Side-chain swaps in a nanobody against Mobiluncus FlgN

The target was FlgN protein from Mobiluncus, possibly a single domain of it: MGGTEEESAMSLDALSRQLWKQRETLEVMLFKLEEERLITATASSRWLPRATRELEAVIAQAQTIELERSMESEAVAVDLGLPPDASLKEIAAAAEEPWQTLLNQHREALISLTSEIADMSQANQEVLSSLQRATQETLMSMQDTEEVYGEDGGIHVSGTGESTILDTSM

The starting nanobody was: QVQLVESGGGLVQAGGSLRLSCAASGSTISLYAMGWYRQAPGKERELVAAIPPKGDITYYADSVKGRFTISRDNAKNTVYLQMNSLKPEDTAVYYCAAKRFFDSWGYWGQGTQVTVSS

The predicted pose of the binder on its target:
């Protein structure tokens, strides 16, 4: 293409707009993760399936937007004489101002948002796994107790009055 | 932490077909954008095909459009690349990759060799 300043500026503008869209989607994802964290922390099992579905929808959207962003980056990289798989860092380093500053600002914001999302995702996973295990063990204990109790009408605690709800130190 | 293992590569005559598979483990890929890259000897690695989590829009390099089809089966945690009308120029190591949220494909398989003989 006639790789002029005008064409490079147009493709860099398109990339910047796509990066804004990506930042916006990651902010929504962080919000949905916080929602899930609060729902889990208060044991509000009524809302957990909905929170999970909404979070999964935002994750899928973020992945689609990231794929689209990476393809726009490929076009920009070629226009700048870089390999098609050049990173955003490499693209920013090759770009003229004001694009170098703007792209680095995007990059820093995306790194920060991604780090927050990773931290929140890890915390949510740990709490959800523990709650799910504890709930399942409680239900199994109630079923075993009811079956033994109803079978002969007597109370048969097999010396496991030491709860069948295992102390998993959750 | 996603682990990706490619299979289905091999030697095939020009005009033939191969189907590559990418089995994922360690995490479900249902929420990941997935892609296939290839690298021929002495050349840079290039994106061949990519598919978002929903699979609703697929992307292809110009050199493979109409001949290759990427697909995913989230229930089997697997991504496929159907390669038809193969040419000697398609000879490369093919890599499966999963997209992170930003900037890079964060997870890569070890690759599978595809060799197209004339």

Every structure and outcome here was computed, not measured. Numbering runs sequentially along each chain, without an antibody scheme.

The starting site centred on a target helix carrying Gln63, Glu66, Leu67 and Met71. The nanobody's Ala33, Ala50, Tyr59 and Trp105 gathered around Leu67, its Leu47 and Tyr59 covered Met71, and its CDR3 engaged Glu66.

Round 1. Swapping Lys99 to Gln in CDR3 sharply reduced predicted affinity. The lysine had formed a salt bridge with target Glu66, despite the like charge of target Arg69 nearby. The variant could not be placed reliably, which suggested that a neutral amide was no substitute for the positive charge.

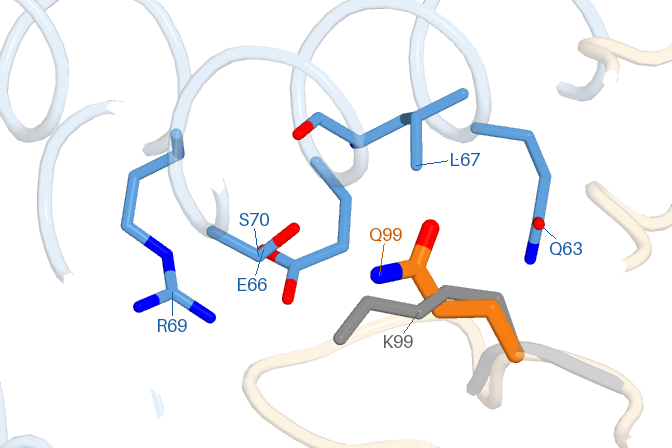
Lys99 to Gln, overlaid on the earlier pose near target Glu66 and Arg69, with the old side chain gray, the new one orange and target residues blue. Here and below, any dashes link polar atoms that lie close in one sampled model; the text counts only contacts that most of the models share.

Round 2. With Phe102 to Leu and Asp103 to Glu together in CDR3, the modelled grip was tighter. Phe102 had rested on target Leu110; in a shifted pose, Leu102 lay against Glu66 and Thr114 and hydrogen-bonded to Glu66 through its backbone. Asp103 had bonded to target Glu66 and Leu88, whereas Glu103 only grazed Glu66. The nanobody's Phe101 gained Gln63 and Glu66, while its Ala33 lost a backbone bond to Gln63. Neither swap could be credited alone, and the pair became the current lead.

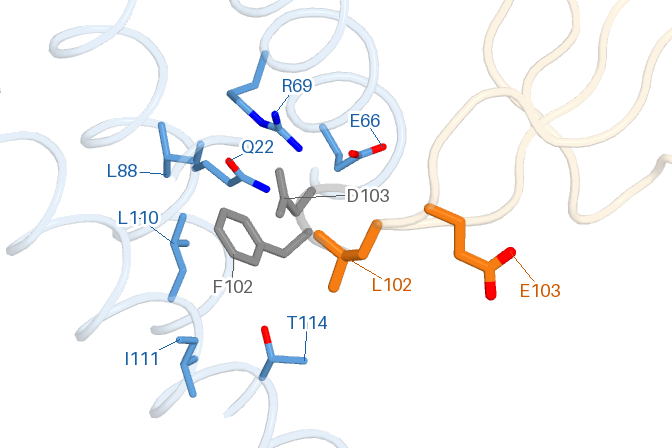
Phe102 to Leu and Asp103 to Glu, with target Glu66, Leu88, Leu110 and Thr114.

Round 3. For Pro52 to Trp in CDR2, predicted binding worsened greatly. The proline had sat against target Thr64 and Leu67, and the variant found no dependable pose. An indole was probably too bulky so close to the helix, and the loop may also have missed proline's rigidity.

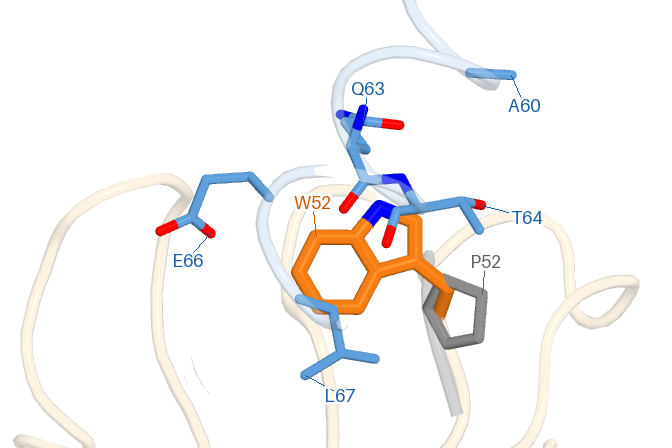
Pro52 to Trp, overlaid on the earlier pose beside target Thr64 and Leu67.

Round 4. By the model's reckoning, Phe101 to His in CDR3 made a far weaker binder than the current lead. The phenyl ring had touched target Leu26, Ala62, Gln63 and Glu66. No convincing complex emerged with histidine, whose smaller, polar ring presumably suited that largely carbon surface less well.

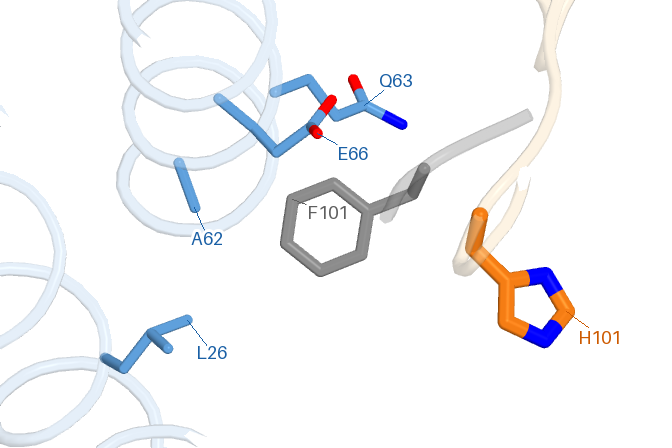
Phe101 to His, overlaid on the earlier pose among target Leu26, Ala62, Gln63 and Glu66.

Round 5. The Ile57 to Leu swap in CDR2 cut predicted affinity steeply. Isoleucine had just brushed target Thr64, while leucine settled against both Thr64 and Glu68. Meanwhile, the backbone bond from the nanobody's Leu102 to Glu66 disappeared. That loss may have outweighed the local gain, though the contacts hardly explained so large a drop.

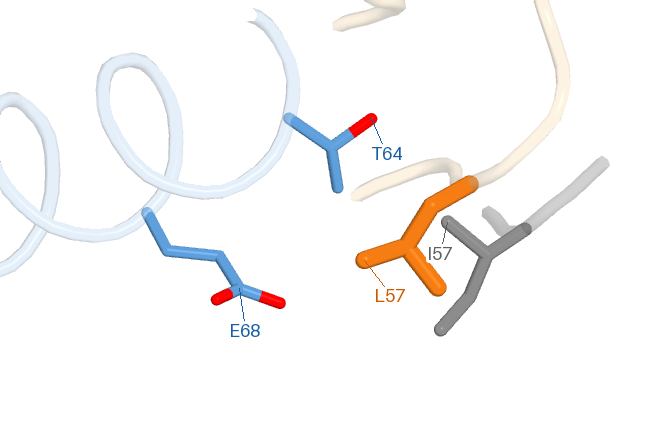
Ile57 to Leu, beside target Thr64 and Glu68.

Round 6. With Ala33 to Val in CDR1, the computed grip was much looser. Alanine's methyl had met target Leu67, and the valine variant had no trustworthy placement. There was likely no room for a branched side chain.

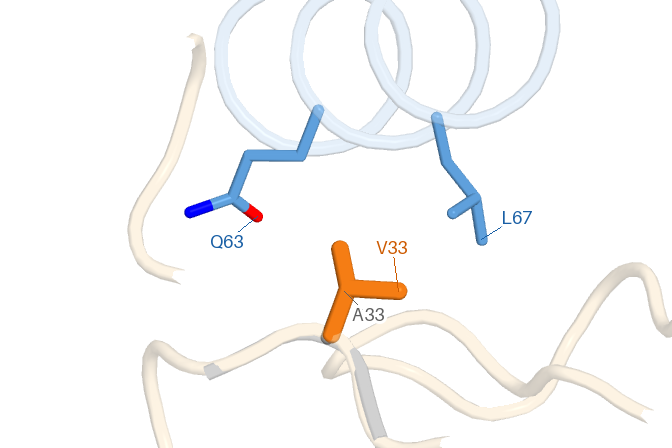
Ala33 to Val, overlaid on the earlier pose near target Gln63 and Leu67.

Round 7. On swapping Tyr59 to Glu in CDR2, predicted binding fell a long way. Tyrosine had lain across target Leu67, Glu68 and Met71 and hydrogen-bonded to Glu68. The variant's pose was uncertain, plausibly because it removed an aromatic cover from hydrophobic residues and brought a negative charge toward Glu68.

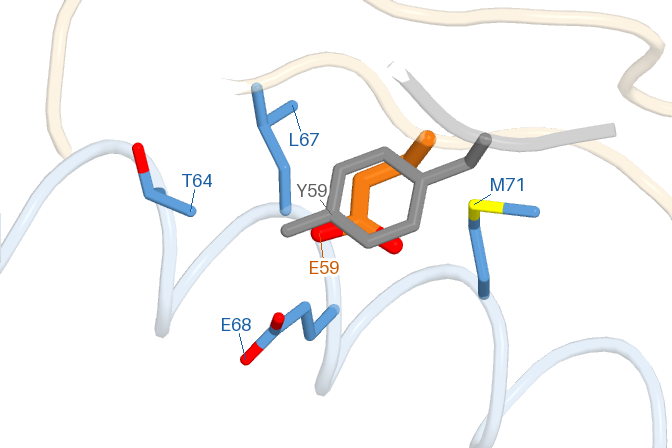
Tyr59 to Glu, with target Leu67, Glu68 and Met71.

Round 8. Tyr32 to Thr in CDR1 gave a stronger binder in the model and became the current lead. Neither residue touched the target consistently, so the effect seemed indirect. The pose shifted, bringing the nanobody's Leu31 onto target Ala134 and Glu137, and its Lys99 against Ser70. Removing the large ring may have let CDR1 settle differently.

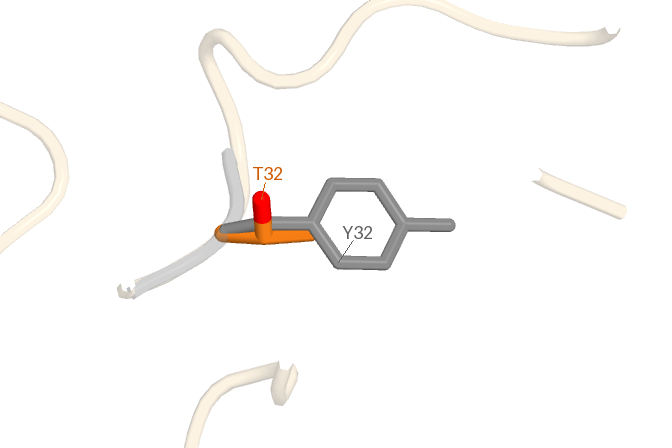
Tyr32 to Thr, with the old binder overlaid on the new pose and no target residue close enough to draw.

Round 9. Pro53 to Leu in CDR2 enhanced predicted affinity and was carried forward. Proline had touched target Gln63, whereas leucine made no lasting contact. The contacts gained in round 8 gave way to new ones: the nanobody's Ile29 met target Arg133 and Ala134, and its Ser30 met Glu137. The benefit probably came from this reseating, perhaps allowed by a less constrained CDR2 backbone.

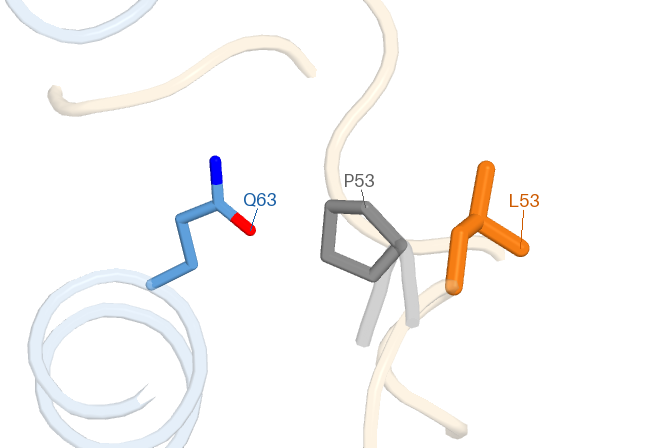
Pro53 to Leu, near target Gln63.

Round 10. The Phe101 to Leu variant had a far looser predicted grip. In the current lead, the ring spanned target Ala62, Gln63 and Glu66 on one side and Thr138 and Met142 on the other. Leucine reached only Glu66 and Thr114. The pose moved, CDR2 leaned onto Ile59 and Gln63, and the nanobody's Ile29 and Ser30 lost their partners. Taken with round 4, this suggested the position needed both hydrophobicity and a broad ring.

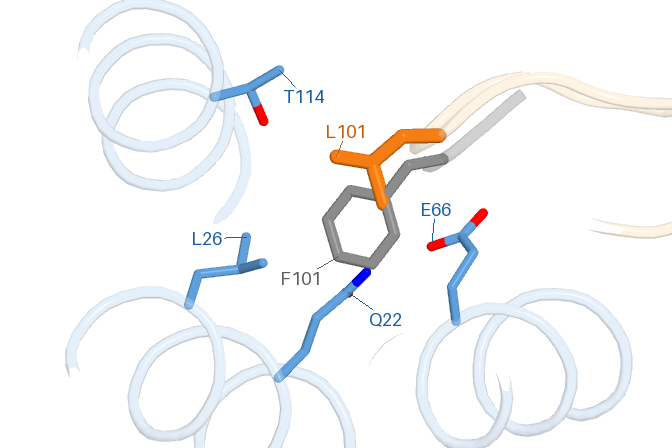
Phe101 to Leu, with the old binder overlaid on the new pose near target Glu66 and Thr114.

Round 11. For Leu102 to Ser, modelled binding worsened markedly. Leucine had by now nestled against target Glu66, Val148 and Tyr149; serine offered only a backbone hydrogen bond to Glu66. Again the pose shifted, CDR2 met Gln63 and the Ile29 and Ser30 contacts went. The hydrogen bond apparently could not replace the nonpolar packing.

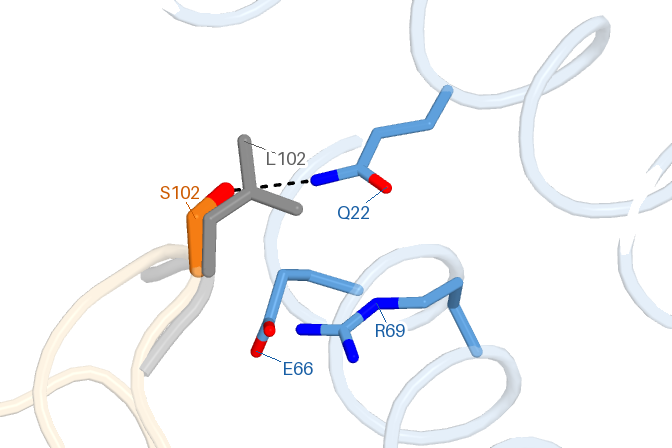
Leu102 to Ser, with the old binder overlaid on the new pose near target Gln22, Glu66 and Arg69.

Round 12. Ser30 to Thr in CDR1, combined with Phe101 to Leu, was computed to bind far more weakly than the current lead. Thr30 lacked serine's contact with target Glu137, and Leu101 kept only Glu66. In the shifted pose, the nanobody's Tyr37 also left Glu74. Since Leu101 alone had fared very poorly, the threonine's own effect remained unclear.

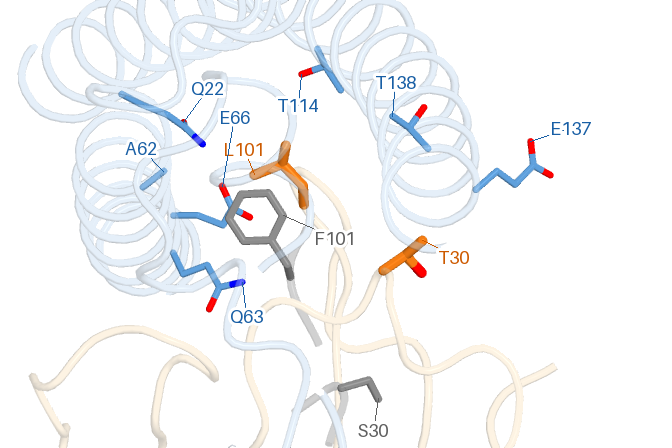
Ser30 to Thr and Phe101 to Leu, with target Gln63, Glu66, Glu137 and Thr138.

Round 13. Ser30 to Pro greatly lowered predicted affinity. Proline did not hold serine's contact with target Glu137, and as the pose changed, neighbouring Ile29 left Arg133 and Ala134 while CDR2 gained Ala60 and Gln63. Proline's restricted backbone may have distorted this stretch of CDR1.

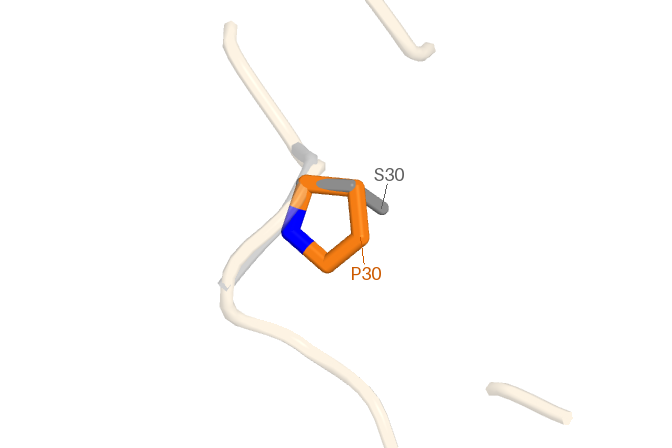
Ser30 to Pro, with the old binder overlaid on the new pose and no target residue within drawing range.

Round 14. With Lys54 to Arg in CDR2, the expected grip slackened considerably. Lysine had hydrogen-bonded to target Gln132; arginine instead lay along Ile59, Ala60 and Gln63, bonding to Gln63 through its backbone. The nanobody's contacts with Arg133, Glu137 and Glu74 were lost. Charge was conserved, so the larger guanidinium's choice of partners was the likelier cause.

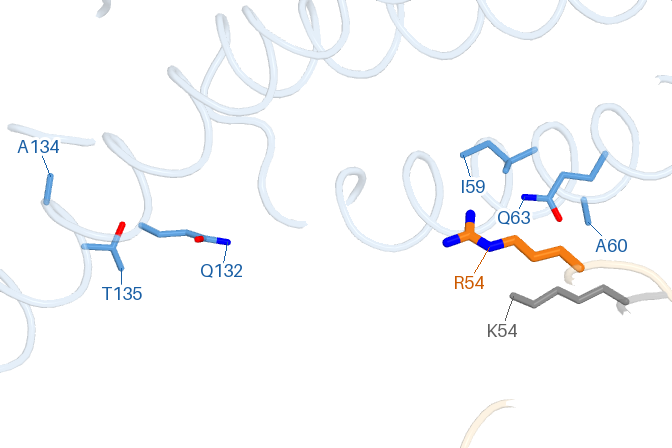
Lys54 to Arg, with target Ile59, Ala60, Gln63 and Gln132.

Round 15. The model rated Ala50 to Leu in CDR2 a much weaker binder. Alanine had touched target Leu67, and leucine added Met71, but the pose shifted and the nanobody's Ile29 and Ser30 lost their contacts. The extra bulk probably pushed the nanobody out of its seat.

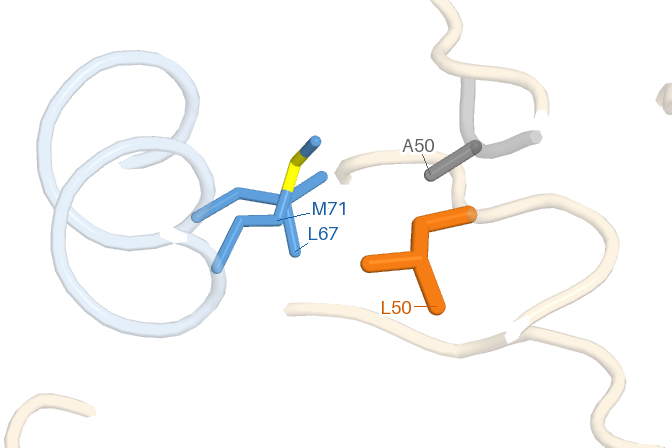
Ala50 to Leu, against target Leu67 and Met71.

The best design overall came from round 9 and carried Tyr32 to Thr, Pro53 to Leu, Phe102 to Leu and Asp103 to Glu. It was predicted to bind far better than the start, with a confidently modelled interface.

Its sequence was: QVQLVESGGGLVQAGGSLRLSCAASGSTISLTAMGWYRQAPGKERELVAAIPLKGDITYYADSVKGRFTISRDNAKNTVYLQMNSLKPEDTAVYYCAAKRFLESWGYWGQGTQVTVSS

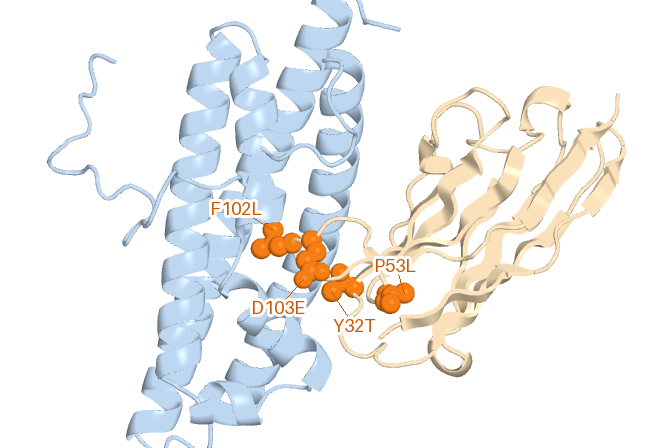
The whole final complex, with the target pale blue, the binder pale orange and the side chains changed from the start as orange spheres.

The predictions favored a close fit around target Leu67 and Met71, with small Ala33 and Ala50, compact Pro52, and an aromatic Tyr59 that also bonded to Glu68. In CDR3 they favored a positive Lys99 for target Glu66, a broad hydrophobic Phe101 reaching from Ala62 to Met142, and a nonpolar Leu102 against Val148 and Tyr149. They also favored holding target residues 132 to 137 through the nanobody's Ile29, Ser30 and Lys54, an arrangement that emerged after the swaps to Thr32 and Leu53.

They disfavored added bulk near Leu67, an acid facing Glu68, smaller or more polar residues at nanobody positions 101 and 102, and proline at 30. Even the conservative swaps Ile57 to Leu and Lys54 to Arg fared poorly, and extra local contacts did not pay when established ones were lost elsewhere.